Interviewer: The target is a BolA family protein from an unclassified Polynucleobacter: MDTSNSTSRNGRIDKYEVALKQALPIDSLKIEDESHLHAGHVGAQGGAGHYRIFIKTPAFNGLTRVQQHRLVYDALSAWMPDEIHALAIVIQ

The starting binder is a nanobody, numbered sequentially along its chain: QVQLVESGGGLVQPGGRLRLSCAASGFTFPIDYFQWYRQSPGTERELVAAIYVSNDGTDYGDSVKGRFTISRDNAKTTVYLEMNSLKPEDTATYYCSALEGDYEYWGRGTQVTVSS

Computed backbone of the complex, before any changes:
Amino acid sequence: MDTSNSTSRNGRIDKYEVALKQALPIDSLKIEDESHLHAGHVGAQGGAGHYRIFIKTPAFNGLTRVQQHRLVYDALSAWMPDEIHALAIVIQ
Amino acid sequence: QVQLVESGGGLVQPGGRLRLSCAASGFTFPIDYFQWYRQSPGTERELVAAIYVSNDGTDYGDSVKGRFTISRDNAKTTVYLEMNSLKPEDTATYYCSALEGDYEYWGRGTQVTVSS
């Protein structure tokens, strides 16, 4: 918990990647843990993290930004808010 | 960092009205949009409404179009969901979210129960 953002990067990021690949046809995917940039703020309490996802998927075609973000949130909803407090999505 | 607090949920009869509020604080960057989701047990999260800050453009889920209205108060950075003609299928936890800077943030939700 206390170091889990750094140490659990492999564990948390790995399962997020699995969940996204199971939910969406992924052309490319990269997830970075950016929690260290926000340490000491409400979002960092209890090991919850800030993540950045770089993603390319044909599932986004024809969708608004809100709809595109929602596809990602739905795939990761099991970990919100307990592990994922904030999520940045970079559409490639 | 943005912090979002939803309020205004409760128990209401079919055909009734509720107004949800989402108080947003802790901004460091401009907010791109606010939105409301909802989720009932055993269902996926459903987009209810969204509002883009730059032009107040709105989007609504098909199941609530014509009955719900999203709005905001620029001065207070508060987002509202006016819910009219409520039905039992509107029973859900309602979540507010916002894209601030690069990050989407969401609150812990407020319960709305529509029961005959």

Designer: Every structure and binding effect here is computed, not measured.

Interviewer: Is it favourable to give the binder glutamine in place of Tyr33 in CDR1 and leucine in place of Tyr103 in CDR3?

Designer: No, it is predicted to be unfavourable. Neither this variant nor the start has a reliable pose, so contacts cannot explain why. The start remains our template, the best design so far.

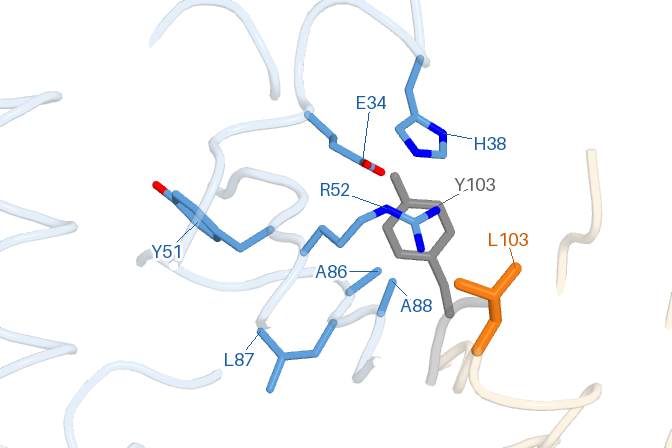
Leucine in place of Tyr103, old side chain gray and new orange, with target Glu34, His38 and Arg52 in blue. In every panel, a dashed line is a polar contact in that particular model; some don't hold up in repeat predictions, and the text doesn't count them.

Interviewer: Is methionine in place of Asp102, with proline in place of Tyr103, an upgrade or a downgrade?

Designer: A predicted downgrade. With these CDR3 replacements the binder's placement is still uncertain, as is the cause.

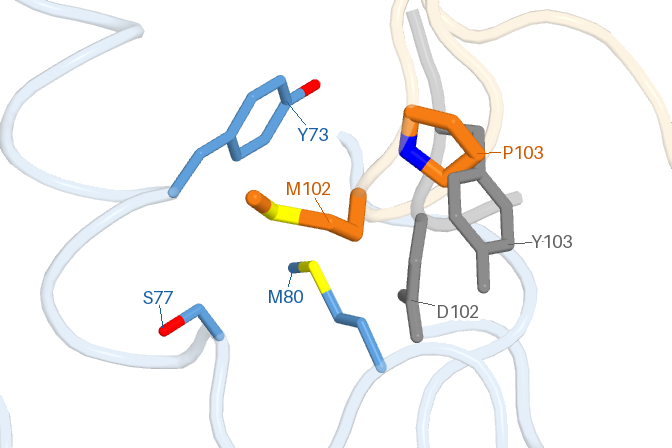
Methionine in place of Asp102 and proline in place of Tyr103, with the old binder overlaid on the new pose, beside target Tyr73, Ser77 and Met80.

Interviewer: How does binding change with phenylalanine in place of Leu99 and glutamate in place of Asp102?

Designer: Predicted binding increases, and this becomes the template. A defined pose emerges, with CDR3's Phe99 against target His69 and Glu102 forming a salt bridge to target Arg52. The aromatic face and the longer acid's reach may both help.

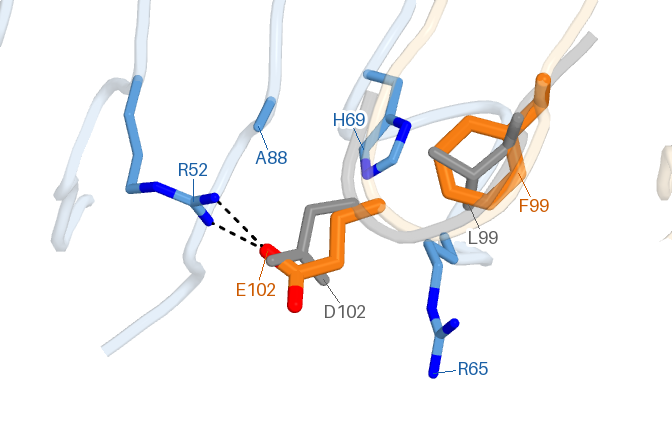
Phenylalanine in place of Leu99 and glutamate in place of Asp102, with target Arg52 and His69.

Interviewer: Is lysine in place of Glu102, with phenylalanine in place of Tyr105, an improvement?

Designer: No, a large predicted regression, with no dependable pose. Lysine puts a positive charge where an acid pairs with target Arg52, suggesting repulsion. CDR3's Tyr105, which rests on target His85 and Ala86, also loses its hydroxyl.

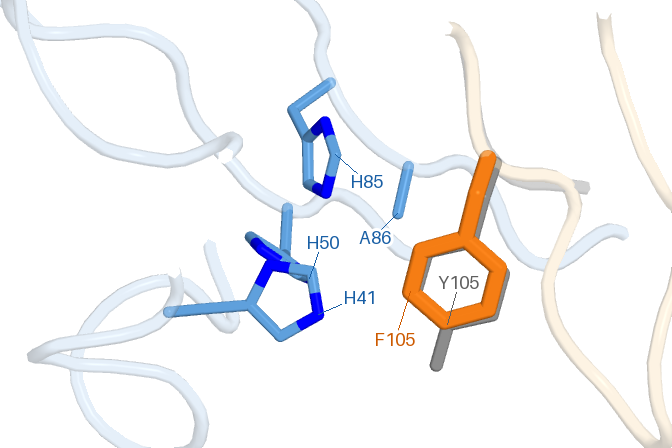
Phenylalanine in place of Tyr105, with target His50, His85 and Ala86.

Interviewer: Are aspartate in place of Glu104 and lysine in place of Tyr105 favourable?

Designer: No, they are modelled as unfavourable, and the pose becomes uncertain. In the template's CDR3, Glu104 hydrogen-bonds to target Tyr73 and pairs backbones with target Leu87. Aspartate has less reach, while lysine lacks Tyr105's flat packing surface.

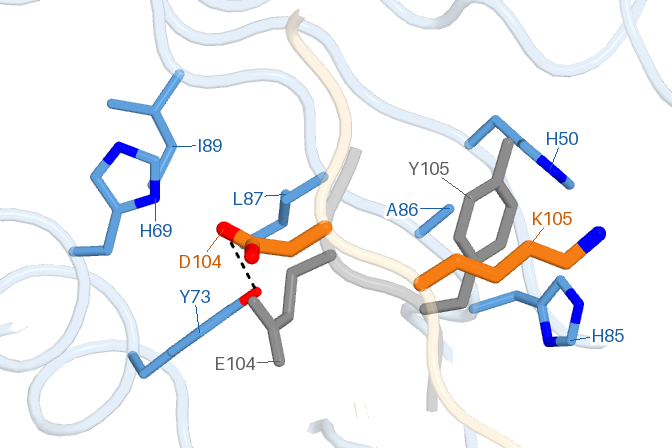
Aspartate in place of Glu104 and lysine in place of Tyr105, with target Tyr73, His85 and Leu87.

Interviewer: Upgrade or downgrade: phenylalanine in place of Gln35, methionine in place of Glu102 and threonine in place of Tyr105?

Designer: A large computed downgrade, without a trustworthy pose. The replacements remove CDR1's hydrogen-bonding group for target Arg70, the acid facing target Arg52 and the ring against target His85. Any could matter.

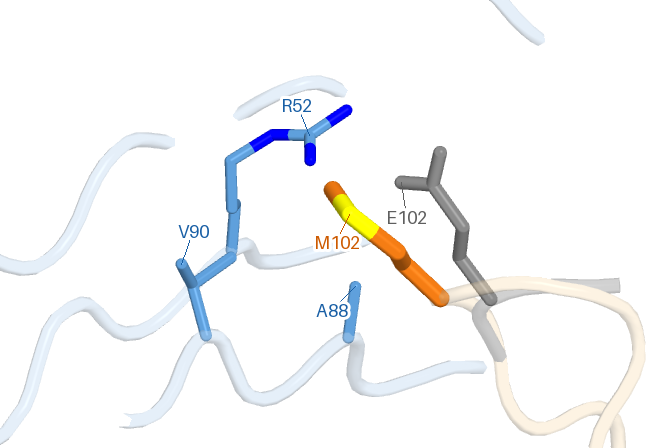
Methionine in place of Glu102, with target Arg52, Ala88 and Val90.

Interviewer: Classify the effect of glutamate in place of Gln35, tryptophan in place of Tyr103 and threonine in place of Glu104.

Designer: Predicted binding increases, and all three enter the template. Glu35 turns the hydrogen bond with target Arg70 into a salt bridge. Trp103 gives up tyrosine's hydrogen bonds to target Glu34 and Arg52, but its broader ring adds packing against target Glu34, His50 and Tyr51 while retaining His38, Ala86, Leu87 and Ala88. Thr104 keeps the bonds to target Tyr73 and Leu87. The credit cannot be divided.

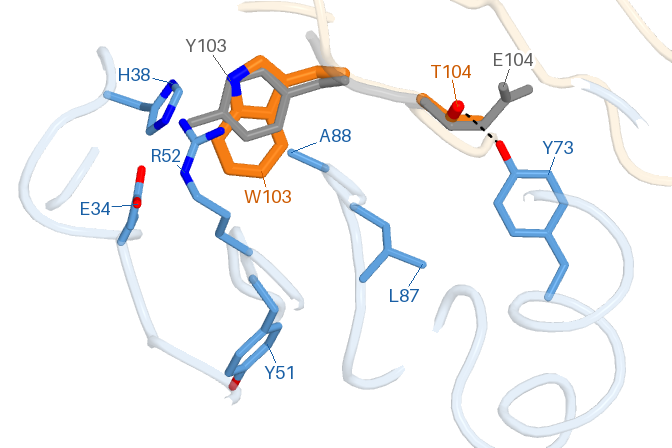
Tryptophan in place of Tyr103 and threonine in place of Glu104, with target Glu34, Tyr51, Tyr73 and Leu87.

Interviewer: Do aspartate in place of Glu35 and histidine in place of Tyr105 improve binding?

Designer: No, a regression is expected. The shorter acid still reaches target Arg70, but the smaller His105 loses target His85, and binder Trp103 loses target His38. Reduced packing is a plausible cause.

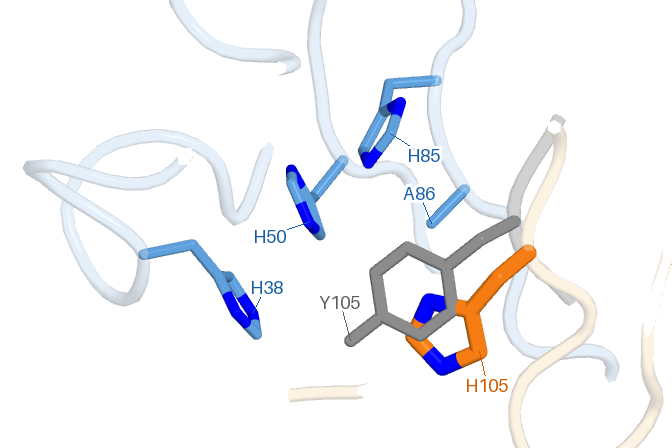
Histidine in place of Tyr105, with target His38, His85 and Ala86.

Interviewer: Is it favourable to put glutamate in place of Asp32, glutamate in place of Tyr33 and leucine in place of Thr104?

Designer: No, the prediction is unfavourable. Both CDR1 glutamates form salt bridges with target Arg65, but Leu104 cannot hydrogen-bond to target Tyr73. Binder Glu35 also loses target Arg70, and framework Arg45 loses target Met80. These losses apparently outweigh the gains.

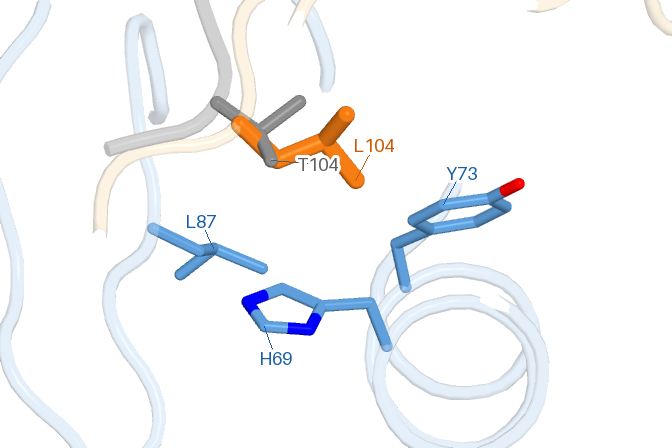
Leucine in place of Thr104, with target His69, Tyr73 and Leu87.

Interviewer: Is tyrosine in place of Glu35, with tryptophan in place of Phe99, a step up or down?

Designer: A predicted step down, with an unsettled pose. Tyrosine removes a charge partner for target Arg70, and tryptophan may be too bulky beside target His69.

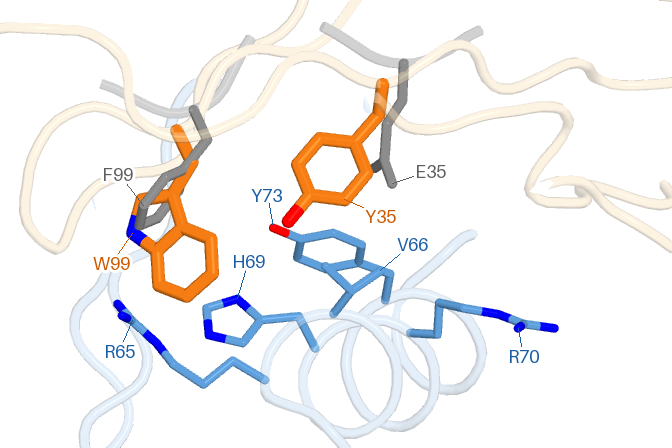
Tyrosine in place of Glu35 and tryptophan in place of Phe99, with target Val66, His69 and Arg70.

Interviewer: What does glycine in place of Glu100 do to binding?

Designer: Predicted binding increases greatly, and Gly100 joins the template. Neither residue makes a lasting target contact, so the effect seems indirect. Binder Tyr33 and Tyr52 gain hydrogen bonds to target Tyr73 and Arg70 respectively, and binder Tyr105 reaches target His50. Glycine's backbone freedom, or the removal of a charge, may let CDR3 settle better.

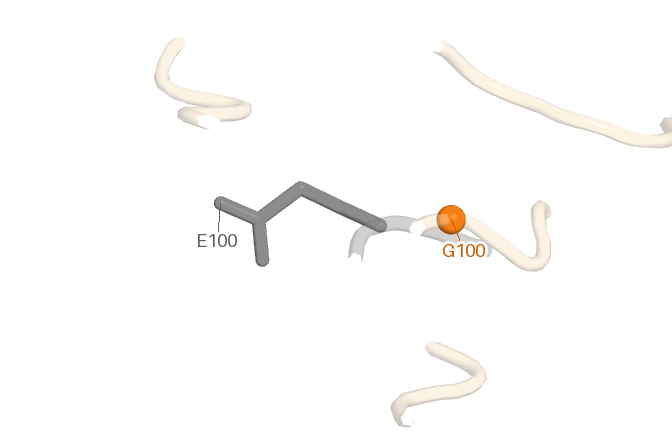
Glycine in place of Glu100, with no target residue near enough to draw.

Interviewer: Is glutamate in place of Asp32, with methionine in place of Trp103, an improvement?

Designer: No, a large modelled regression. The template's Asp32 now pairs with target Arg65, and glutamate preserves that. Methionine, however, keeps only target Ala86, Leu87 and Ala88 from tryptophan's broad footprint, and binder Glu102 loses target Arg52. The missing ring is the likelier cause.

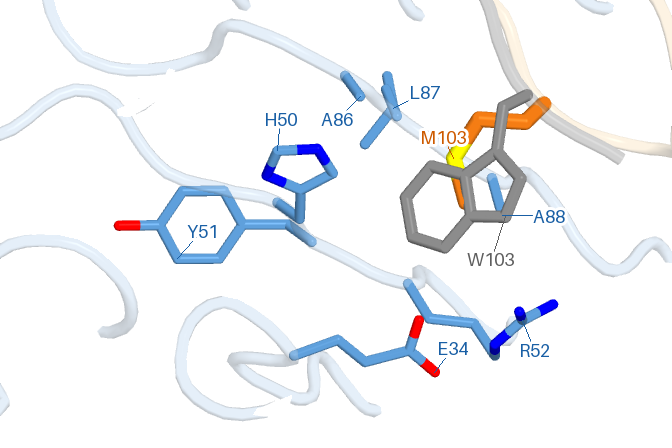
Methionine in place of Trp103, with target Tyr51, Ala86, Leu87 and Ala88.

Interviewer: Are leucine in place of Asp32, serine in place of Tyr52 and leucine in place of Trp103 favourable?

Designer: No, strongly unfavourable in the prediction, and no clear pose remains. Leu32 cannot form a salt bridge with target Arg65. CDR2 loses the tyrosine touching target Val66 and Arg70, and Leu103 offers much less surface than tryptophan.

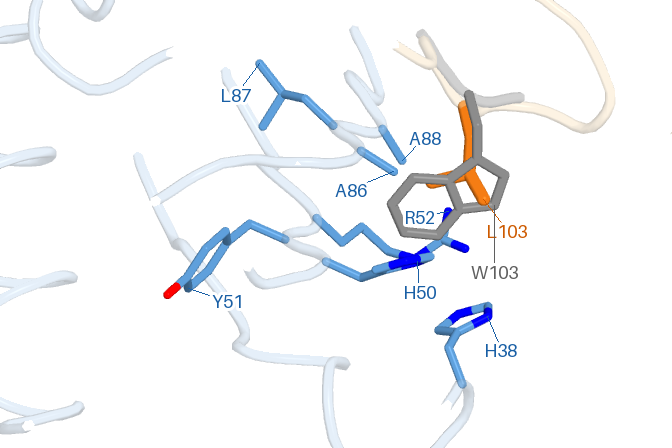
Leucine in place of Trp103, with target His38, His50, Tyr51 and Leu87.

Interviewer: Upgrade or downgrade: isoleucine in place of Tyr33 and proline in place of Glu102?

Designer: A large predicted downgrade. Ile33 still touches target Val66 but loses the hydrogen bonds to target His69 and Tyr73. Pro102 meets target Ala88 and gains a backbone hydrogen bond with target Ile89, but gives up the Arg52 salt bridge. Both positions seem to need polar groups.

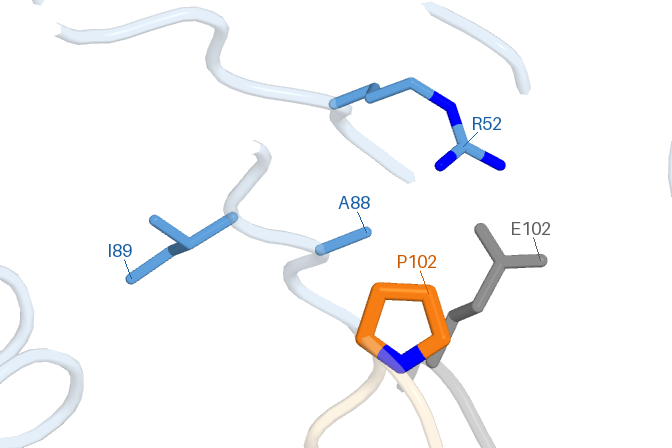
Proline in place of Glu102, with target Arg52, Ala88 and Ile89.

Interviewer: Classify histidine in place of Phe99, phenylalanine in place of Glu102 and histidine in place of Tyr105.

Designer: Computed binding decreases sharply, and the pose is unreliable. The acid facing target Arg52 is gone again, and smaller, more polar rings may fit less well against target His69 and His85.

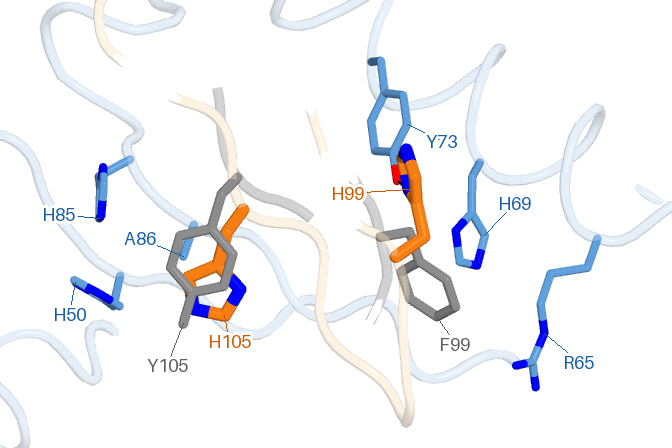
Histidines in place of Phe99 and Tyr105, with target His50, His69 and His85.

Interviewer: Do tryptophan in place of Tyr33 and phenylalanine in place of Tyr105 improve binding?

Designer: No, a large regression is predicted. Trp33 lies against target Arg65, Val66 and His69 without tyrosine's hydrogen bonds, while Phe105 retains only target Ala86. Aromatic character alone seems insufficient.

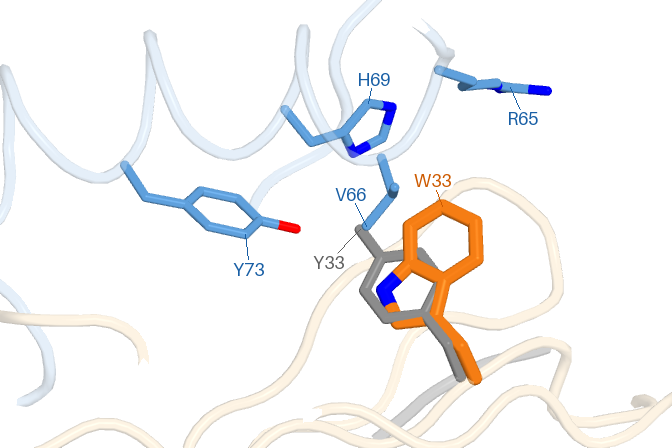
Tryptophan in place of Tyr33, with target Arg65, Val66, His69 and Tyr73.

Interviewer: Is tryptophan in place of Asp59, with glutamate in place of Thr104, favourable?

Designer: No, it is modelled as highly unfavourable, with the binder's placement in doubt. CDR2 loses an acid that pairs with target Arg70. Since an earlier template accommodates Glu104, position 59 is the stronger suspect, though it is not tested alone.

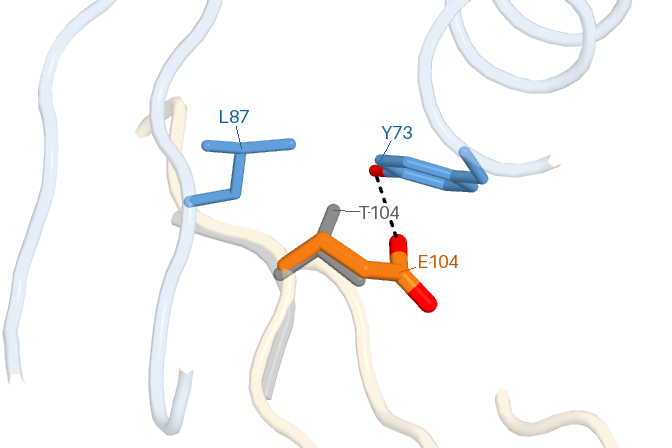
Glutamate in place of Thr104, with target Tyr73 and Leu87.

Interviewer: Are tryptophan in place of Tyr52 and histidine in place of Trp103 an upgrade or a downgrade?

Designer: A steep predicted downgrade, without a convincing pose. Trp52 lacks the hydroxyl that can bond to target Arg70, and His103 probably cannot cover the surface that tryptophan does.

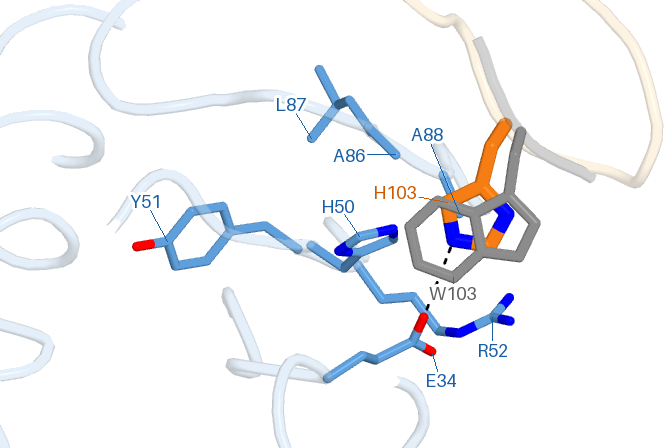
Histidine in place of Trp103, with target Glu34, His50, Tyr51 and Leu87.

Interviewer: How does binding respond to glutamate in place of Asp32 and arginine in place of Tyr33?

Designer: Predicted binding increases, making this the template. Arg33, long and polar-tipped, reproduces tyrosine's packing against target Val66 and its hydrogen bonds to target His69 and Tyr73. Glu32 loses the salt bridge to target Arg65, so the contacts do not explain the gain.

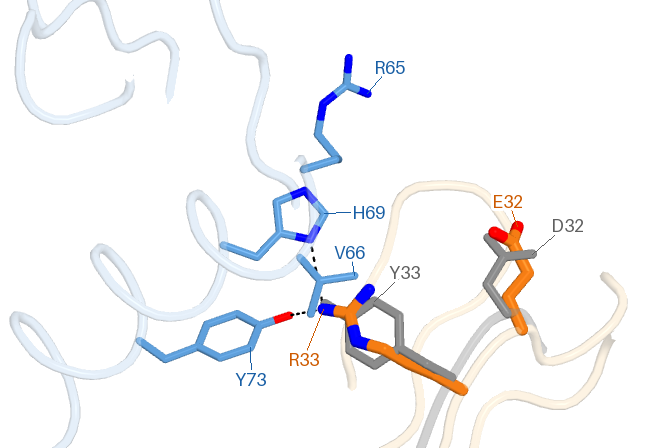
Glutamate in place of Asp32 and arginine in place of Tyr33, with target Arg65, Val66, His69 and Tyr73.

Interviewer: Which design is best overall?

Designer: That last template: QVQLVESGGGLVQPGGRLRLSCAASGFTFPIERFEWYRQSPGTERELVAAIYVSNDGTDYGDSVKGRFTISRDNAKTTVYLEMNSLKPEDTATYYCSAFGGEWTYWGRGTQVTVSS

It carries Glu32, Arg33, Glu35, Phe99, Gly100, Glu102, Trp103 and Thr104. Its interface is confidently modelled, and it is predicted to bind far better than the start.

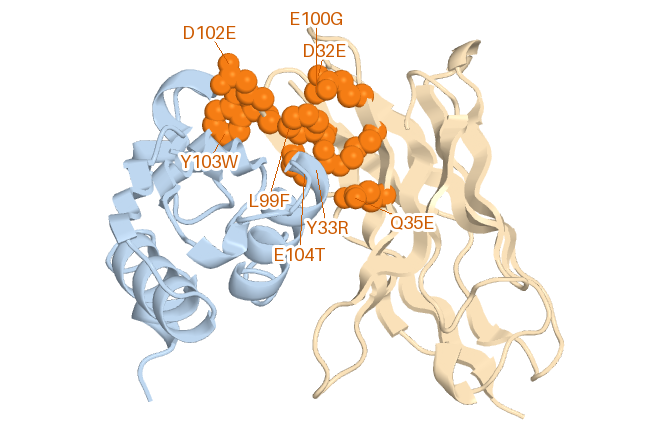
The final complex, target pale blue and binder pale orange, with side chains that differ from the start as orange spheres.

Interviewer: What does this target want from a binder?

Designer: The predictions favour a CDR3 with broad rings: Trp103 against the target's strand residues His50, Tyr51 and Ala86 to Ala88, Tyr105 against target His50, His85 and Ala86, and Phe99 against target His69. They favour acids facing the target's arginines, with Glu102 at Arg52 and Glu35 at Arg70, and probably keeping binder Asp59.

The target's helix appears to suit hydrogen-bonding partners: binder Arg33 for His69 and Tyr73, binder Thr104 for Tyr73, and binder Tyr52 for Arg70. Framework Arg45 and Trp106 add contacts around target Met80. Glycine at binder position 100 is the only replacement whose predicted benefit is isolated.

Although the other replacements come in groups, the predictions argue against shrinking Trp103, replacing Tyr105, removing those acids, or giving up hydrogen bonds at binder positions 33, 52 and 104.